Designing a Minibinder for the Ribonuclease P Protein Component

The starting design is a 64-residue minibinder that rests mainly its second and third helices and its C-terminal tail against the target, the ribonuclease P protein component from Hyphomicrobiales.

Target sequence: MRRLKKRAQFLRAARGTRVARRGFVLQAVAVADPAPGVGYTVTKKVGNAPQRNRIKRRLREAVRACAGGFSGNHDYVLIGRRESLEQPFEALTGDLAKALGRIHGQPGGQGKQPARQRQAALRRSGDDV

Starting design: QYYFFENSSPEERRRYRRRGRAAVRAGVRSGIIRNVDDLMELAWALLQIEPPLGAFLYFKYMDQ

Folding the sequences together gives this model.
């Protein structure tokens, strides 16, 4: 995967799709480059420099663990949140996998749509039982 | 719009810097900006409607 370093790349992703999770916000935008690109950032207000660097390091490790979920022709930016310092690593990677699935509309839907599943669950769990 | 930083004058950048600081200060004072998430939402909203101001806030408060 390419690492994003230019301000224009971060700005383009910031105008794209966003999915928020406990430890990060995942941004995605379509690009011409066939290789996936990933950038990392945090707000300066979430902590001191060592804490900000630790957040970015944990996100890089999570991206590495979820590499198969990143698509070509896309740039991604992860915005670190303070909770990623304390979040168990498996929760961080699980959240990232789910966020990627949401962005790409993975047929995690394996034959199911979330809206239809919610409606079916509501009818089944109604008081009529 | 991606070329703004390469094409703006020093005077334009100073103006956007001043406006960006004022907008954040006003948002904090009014209670609209209470935390980091509110600050990010402001930067994202401005990127849609006034990209140079949004970009200033993004890079002023973000660490790559």
């Amino acid at each position: 995967m390419r690492r994003l370093k230019k301000r224009a790349q971060f700005l383009r992703a910031a105008r794209g799709t966003r999915v928020a999770r406990r430890g990060f916000v995942l941004q995605a935008v379509a690009v011409a480059d066939p290789a996936p690109g990933v950038g990392y950032t945090v707000t300066k207000k979430v902590g001191n420099a060592p804490q900000r660097n630790r957040i970015k390091r944990r996100l890089r490790e999570a991206v590495r663990a979820c590499a198969g979920g990143f698509s070509g022709n896309h740039d991604y930016v992860l915005i670190g949140r303070r909770e990623s310092l304390e979040q168990p690593f498996e929760a961080l990677t699980g959240d990232l996998a789910k966020a990627l699935g949401r962005i790409h509309g993975q047929p995690g839907g394996q034959g199911k749509q979330p809206a239809r599943q919610r409606q079916a669950a509501l009818r089944r769990s109604g008081d009529d039982v | 719009q991606y070329y703004f930083f390469e094409n703006s004058s020093p005077e334009e950048r100073r103006r956007y810097r001043r406006r960006g600081r004022a907008a954040v200060r006003a948002g904090v004072r009014s209670g609209i900006i209470r935390n980091v998430d509110d600050l990010m939402e402001l930067a994202w909203a401005l990127l849609q409607i006034e990209p140079p101001l949004g970009a200033f806030l993004y890079f002023k408060y973000m660490d790559q």

Binder helix 2 lies across the target strands bearing Arg18, Val25 and Ile79, helix 3 meets the target helix around Leu11, and the tail follows target residues Thr41 to Thr43. All structures and binding effects described here are computed predictions, not laboratory measurements. Changes always refer to binder residues, and the partners they touch belong to the target.

1. Problem: In helix 3, Ala55 touches target Leu11, while Phe59 rests against Arg7, Phe10 and Leu11. What does A55L+F59E do? Solution: It is predicted to diminish binding greatly, and no reliable pose emerges. Replacing an aromatic ring with a charge probably spoils the hydrophobic packing, though Leu55 may contribute.

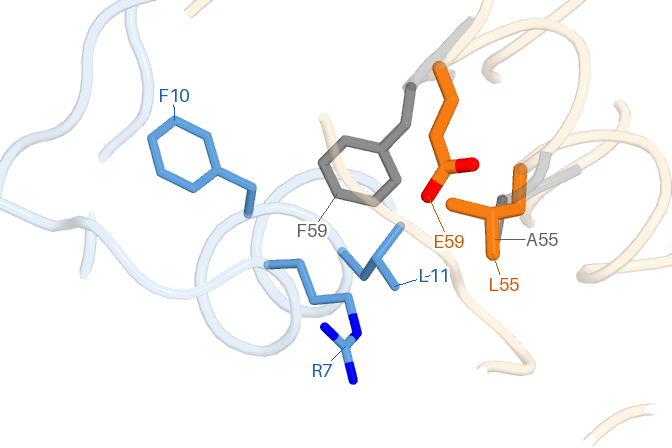
A55L+F59E is shown by target Arg7, Phe10 and Leu11, with old side chains gray, new ones orange and target residues blue. Only one of the repeated predictions is pictured each time, with dashes for its possible hydrogen bonds; the description keeps to bonds found in a majority of the models.

2. Problem: Asp37 in helix 2 forms a salt bridge with target Arg81. The tail's Asp63 pairs with Arg52 and Lys56, and its backbone hydrogen-bonds to Thr41 and Val42. How does D37Y+D63Q fare? Solution: The pair is computed to be very unfavorable. The binder's placement becomes uncertain, plausibly because neutral side chains cannot replace those salt bridges.

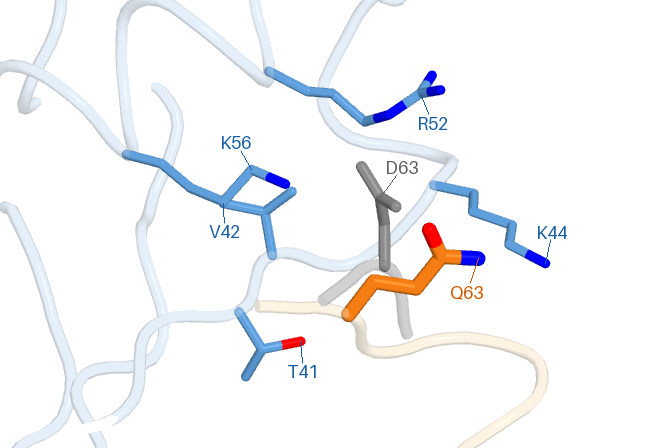
D63Q is overlaid on the earlier pose near target Arg52 and Lys56.

3. Problem: Met62 in the tail nestles against target Val42, Thr43 and Ile79. What if it changes along with the ring beside Leu11, in F59E+M62V? Solution: This variant is predicted to diminish binding sharply and has no dependable pose. Shorter valine and charged glutamate may each sacrifice nonpolar contact.

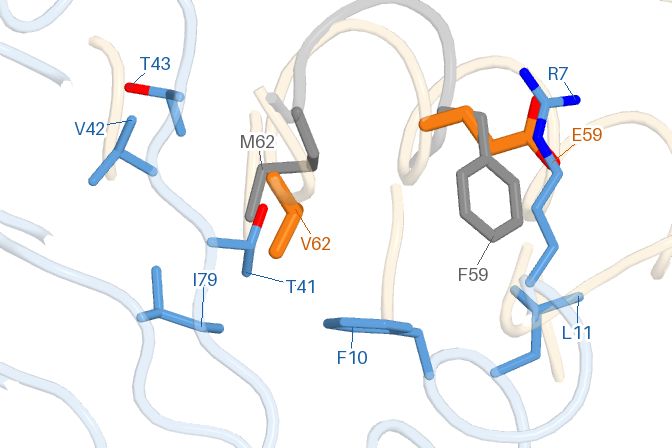
F59E+M62V is overlaid on the earlier pose near target Phe10, Leu11, Val42 and Ile79.

4. Problem: Leu47 in helix 2 shares target Leu11 with Phe59. What follows from L47Y+F59R? Solution: The changes are computed to be unfavorable, with the geometry unresolved. Arginine may be repelled by target Arg7, or tyrosine may crowd the site.

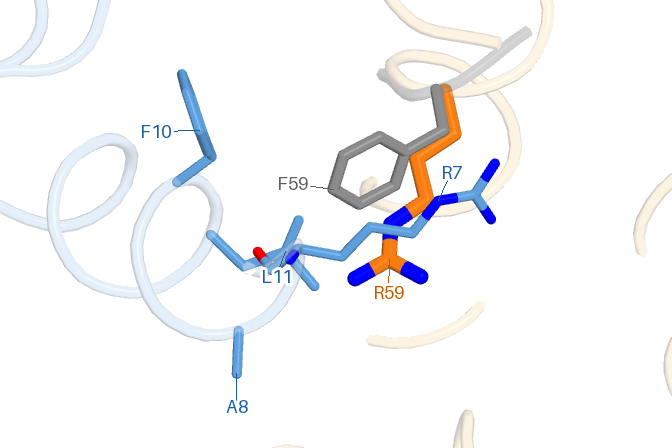
F59R is superimposed on the earlier pose beside target Arg7, Phe10 and Leu11.

5. Problem: How does F59S+M62L affect the grip of Phe59 on target Leu11 and of Met62 on Ile79? Solution: It is predicted to diminish binding severely, leaving no trustworthy arrangement. Serine adds no charge, so losing the ring may matter in itself, although Leu62 clouds that reading.

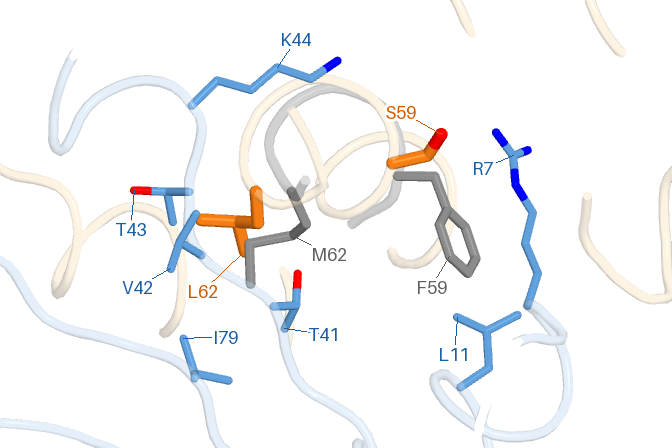
F59S+M62L is placed on the earlier pose by target Arg7, Leu11, Thr43 and Ile79.

6. Problem: Val36 in helix 2 touches target Thr43, Lys45 and Val46, and Asp63 pairs with Arg52 and Lys56. What comes of V36L+D63I? Solution: The variant is computed to be unfavorable and cannot be placed with confidence. A likely cost is that isoleucine offers those positive partners no countercharge.

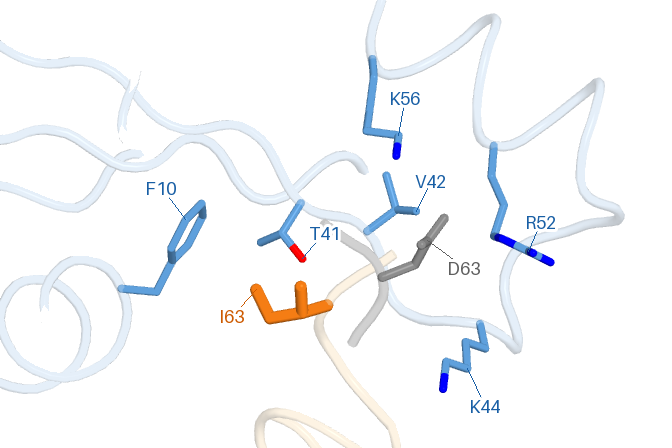
D63I is overlaid on the earlier pose by target Lys44, Arg52 and Lys56.

7. Problem: Tyr2, in the N-terminal loop, leans on target Arg12, and Phe59 adjoins Phe10 and Leu11. What about Y2V+F59Y? Solution: Together they are predicted to diminish binding, with no clear pose. The added hydroxyl may suit the nonpolar patch poorly, or valine may lose the Arg12 contact.

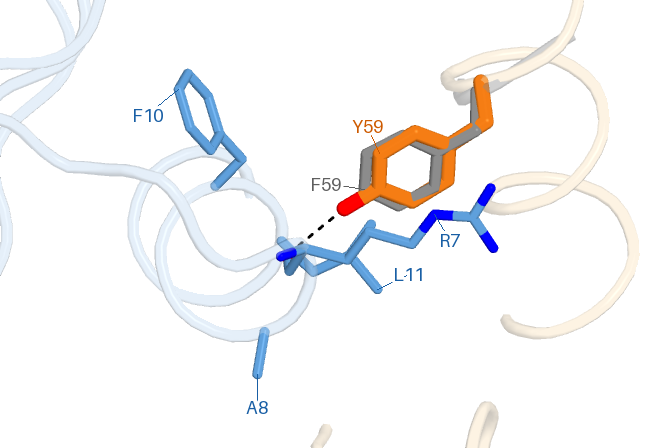
F59Y appears beside target Arg7, Ala8, Phe10 and Leu11.

8. Problem: Tyr61 in helix 3 touches target Lys45 and shares a backbone hydrogen bond with Lys44, while Asp63 bridges to Arg52 and Lys56. What does Y61W+D63E bring? Solution: Predicted binding is about unchanged, so the starting design remains the best design so far. Trp61 and Glu63 preserve those contacts, suggesting that charge matters more than length at position 63.

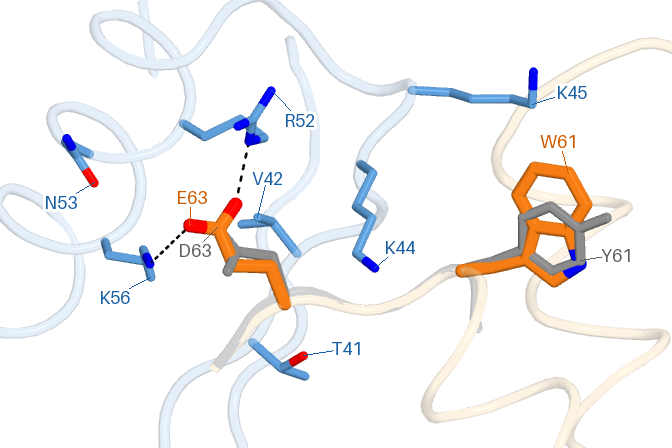
Y61W+D63E is shown with target Lys44, Lys45, Arg52 and Lys56.

9. Problem: In helix 2, Glu41 pairs with target Arg18 and Leu47 touches Leu11. Where does E41D+L47Y lead? Solution: It is computed to be strongly unfavorable, and the pose is in doubt. Aspartate may fall short of Arg18, or tyrosine may fit badly beside Leu11.

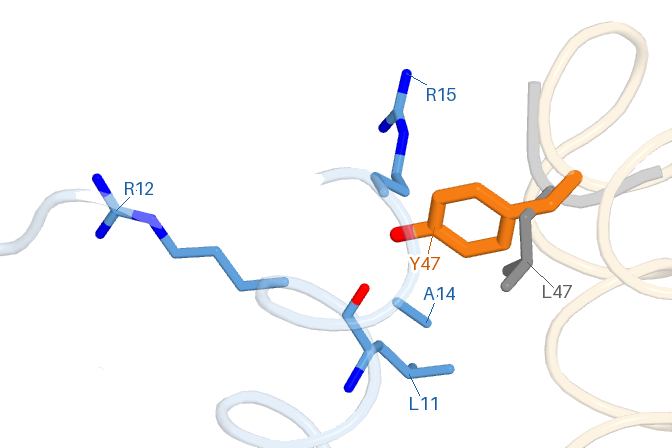
L47Y is superimposed on the earlier pose near target Leu11, Ala14 and Arg15.

10. Problem: Trp44 in helix 2 covers target Arg18, Val25 and Ile79, while Val36 meets Thr43, Lys45 and Val46. What happens with V36A+W44F? Solution: The pair is predicted to boost binding and becomes the best design so far. Ala36 keeps its partners, Phe44 settles against Ala14 and Ile79, and binder Met40 shifts from Thr43 to Val25. Smaller side chains may seat the helix better, though neither change can take sole credit.

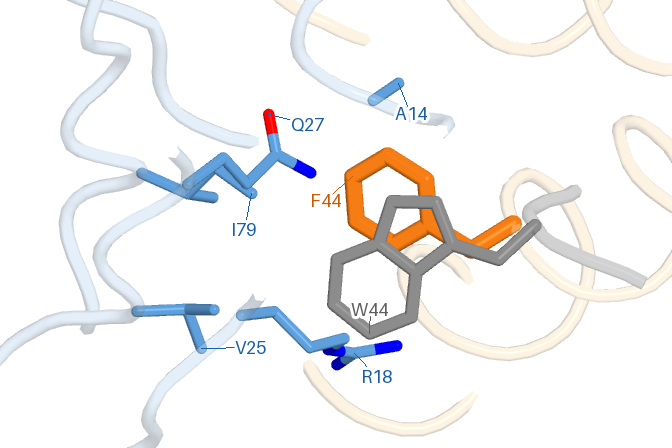
W44F is shown among target Ala14, Arg18, Val25 and Ile79.

11. Problem: Tyr2 now touches target Ala8 and Leu11, and Leu39 in helix 2 lies against Lys45. How does Y2R+L39G compare? Solution: It is computed to be unfavorable. Neither new residue holds a lasting contact, so lost packing is a likely cause, and glycine may also loosen the helix.

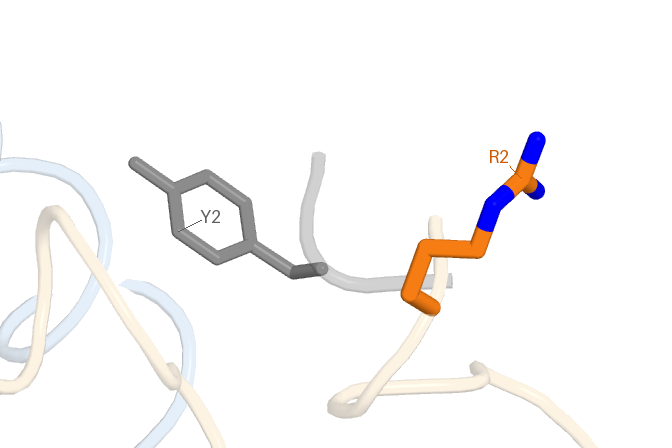
Y2R is shown with the old binder laid onto the new pose and no target residue near enough to draw.

12. Problem: Phe44 contacts target Ala14 and Ile79, and Tyr58 in helix 3 contacts Phe10, Leu11 and Thr41. What is the effect of F44Y+Y58L? Solution: These changes are predicted to diminish binding greatly, yielding no credible pose. A hydroxyl in a nonpolar site, the loss of the Tyr58 ring, or both could be responsible.

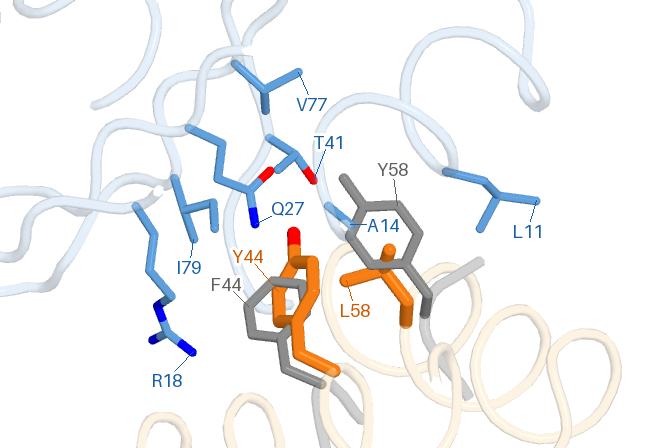
F44Y+Y58L is overlaid on the earlier pose by target Leu11, Ala14, Thr41 and Ile79.

13. Problem: Ala36 sits by target Thr43, Lys45 and Val46, while Tyr61 now makes only its backbone bond to Lys44. What does A36W+Y61I do? Solution: It is computed to be roughly neutral and is not kept. Trp36 still reaches Thr43 and Lys45, and Ile61 retains the backbone bond, so both positions seem to accept varied shapes.

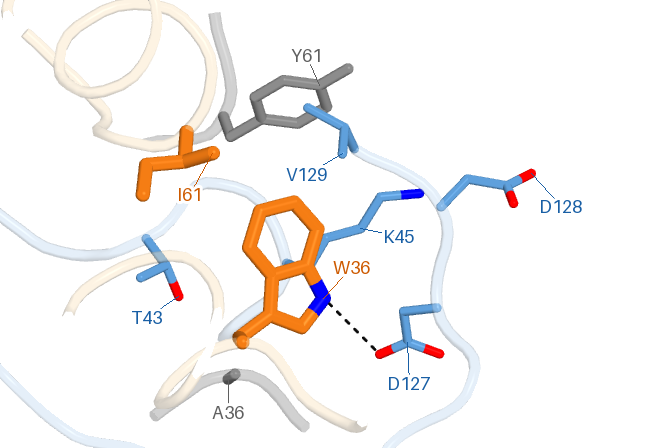
A36W+Y61I appears near target Thr43, Lys45 and Asp127 to Val129, with the old binder laid onto the new pose.

14. Problem: Gly27 in helix 1 has no regular target partner, and Lys60 in helix 3 bonds to Lys44 through its backbone. What about G27A+K60Y? Solution: The variant is predicted to diminish binding. Ala27 finds no partner, Tyr60 keeps the bond, and binder Asp63 loses a contact with Lys44. These small differences do not clearly explain the result.

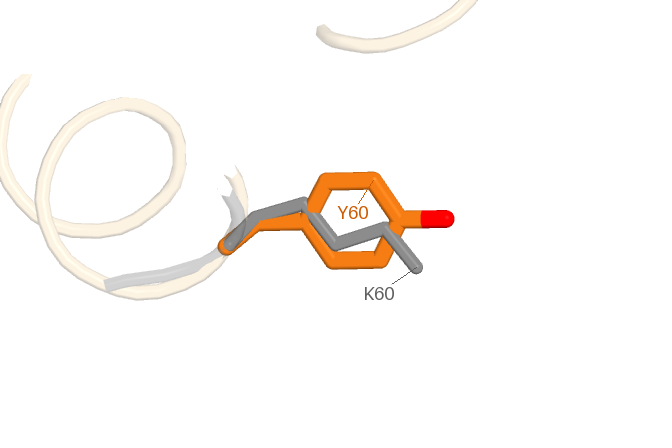
K60Y is shown with no target residue close enough to draw.

15. Problem: Ala43 in helix 2 makes no persistent target contact, while Ala55 touches Leu11. How does A43I+A55E turn out? Solution: It is predicted to boost binding greatly, and both changes are carried forward. The contacts do not explain why, since Ile43 gains none and Glu55 still touches Leu11. Isoleucine might firm up the binder's fold, and glutamate might complement the target's positive charge.

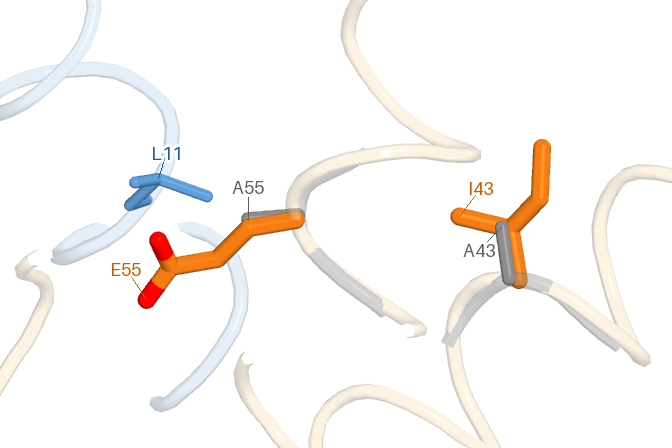
A43I+A55E is shown with target Leu11.

16. Problem: Ala36 now rests on target Lys45 and Val46, and Phe44 on Ala14 and Ile79. What results from A36E+F44Y? Solution: The combination is computed to be highly unfavorable. Glu36 hydrogen-bonds to Thr43 and the Val46 backbone, while Tyr44 leaves its nonpolar partners to touch Arg18 and bond with Gln27. The new bonds probably fail to repay the lost packing and the cost of stripping water from polar groups.

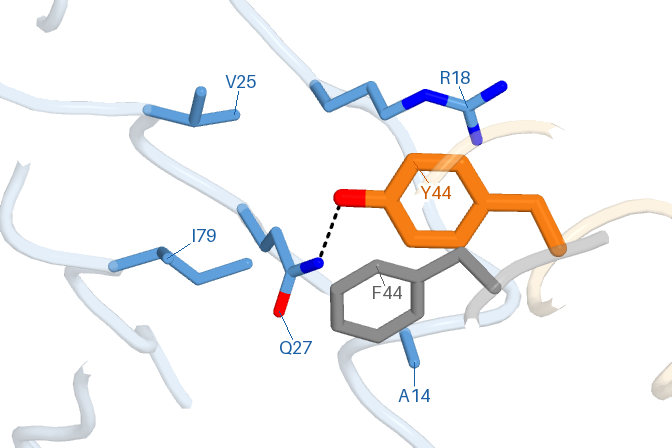
F44Y appears among target Ala14, Arg18, Gln27 and Ile79.

17. Problem: With Glu41 paired to target Arg18 and Phe44 on Ala14 and Ile79, what does E41L+F44R do? Solution: It is predicted to diminish binding. Leu41 only grazes Arg18, and Arg44 bonds to the Ala14 backbone while lying close to Arg18. Charge attraction has apparently given way to repulsion.

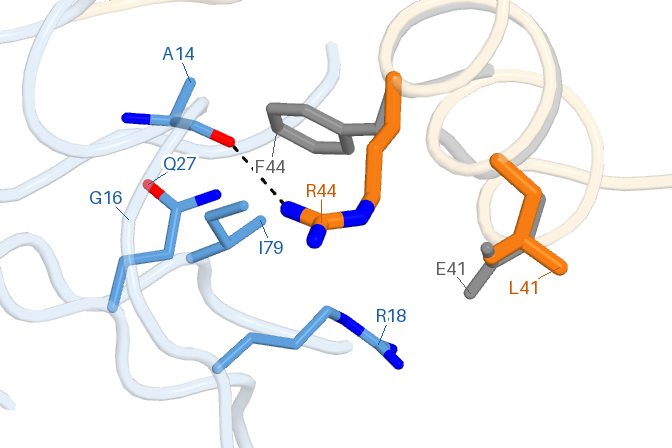
E41L+F44R is shown by target Ala14, Arg18 and Ile79.

18. Problem: Tyr2 now lies against target Leu11, Arg12 and Arg15, while its loop neighbor Tyr3 has no stable partner. What follows from Y2E+Y3L? Solution: The pair is computed to be favorable and is kept. Glu2 touches Ala8 and Leu11 and forms a salt bridge with Arg12, Leu3 merely brushes the target, and binder Glu6 gains a bridge to Arg7. Better charge pairing is the likely reason.

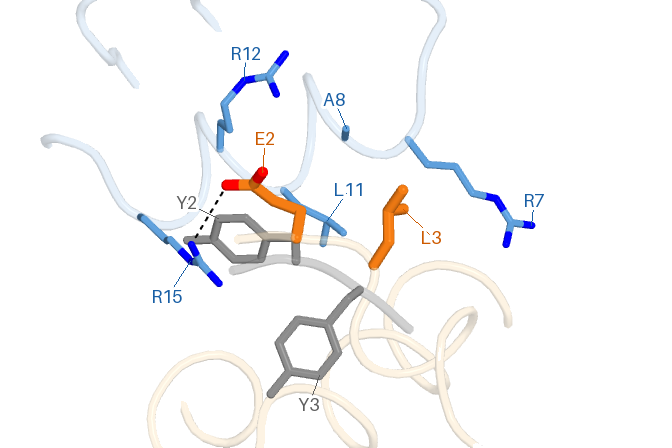
Y2E+Y3L is shown beside target Arg7, Ala8, Leu11, Arg12 and Arg15.

The best design overall carries Y2E+Y3L+V36A+A43I+W44F+A55E, which together are predicted to boost binding greatly over the start, with a confidently modelled interface.

Final design: QELFFENSSPEERRRYRRRGRAAVRAGVRSGIIRNADDLMELIFALLQIEPPLGEFLYFKYMDQ

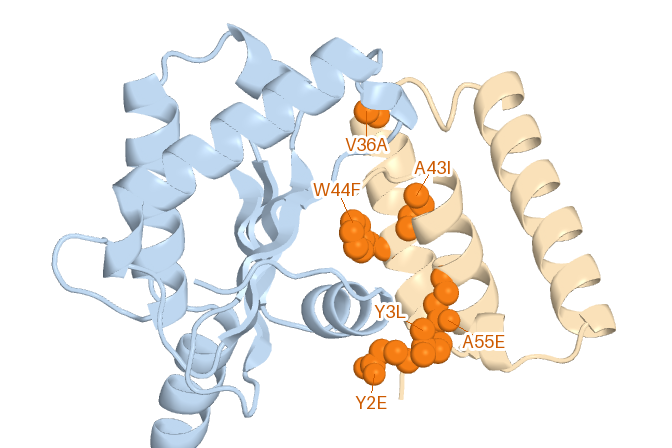
The whole final complex has the target in pale blue, the binder in pale orange and the side chains that differ from the start as orange spheres.

What, then, does this target want? The predictions favor nonpolar packing bordered by acidic side chains. Binder Met40 and Phe44 cover the patch around target Ile79, the aromatic Tyr58 and Phe59 cover Leu11, and Met62 lies along Thr41 to Thr43. Around them, binder Glu2, Glu6, Asp37 and Glu41 meet target Arg12, Arg7, Arg81 and Arg18 respectively, and either acid at position 63 meets Arg52 and Lys56. Binder positions 60, 61 and 63 supply backbone hydrogen bonds. Ile43 with Glu55 is strongly favored, and position 36 appears to accept small or large nonpolar groups.

The predictions argue against replacing Phe59, putting a hydroxyl or a positive charge at position 44, and removing acids that form salt bridges. Because every variant carries a pair of changes, each of these single-position lessons remains an inference.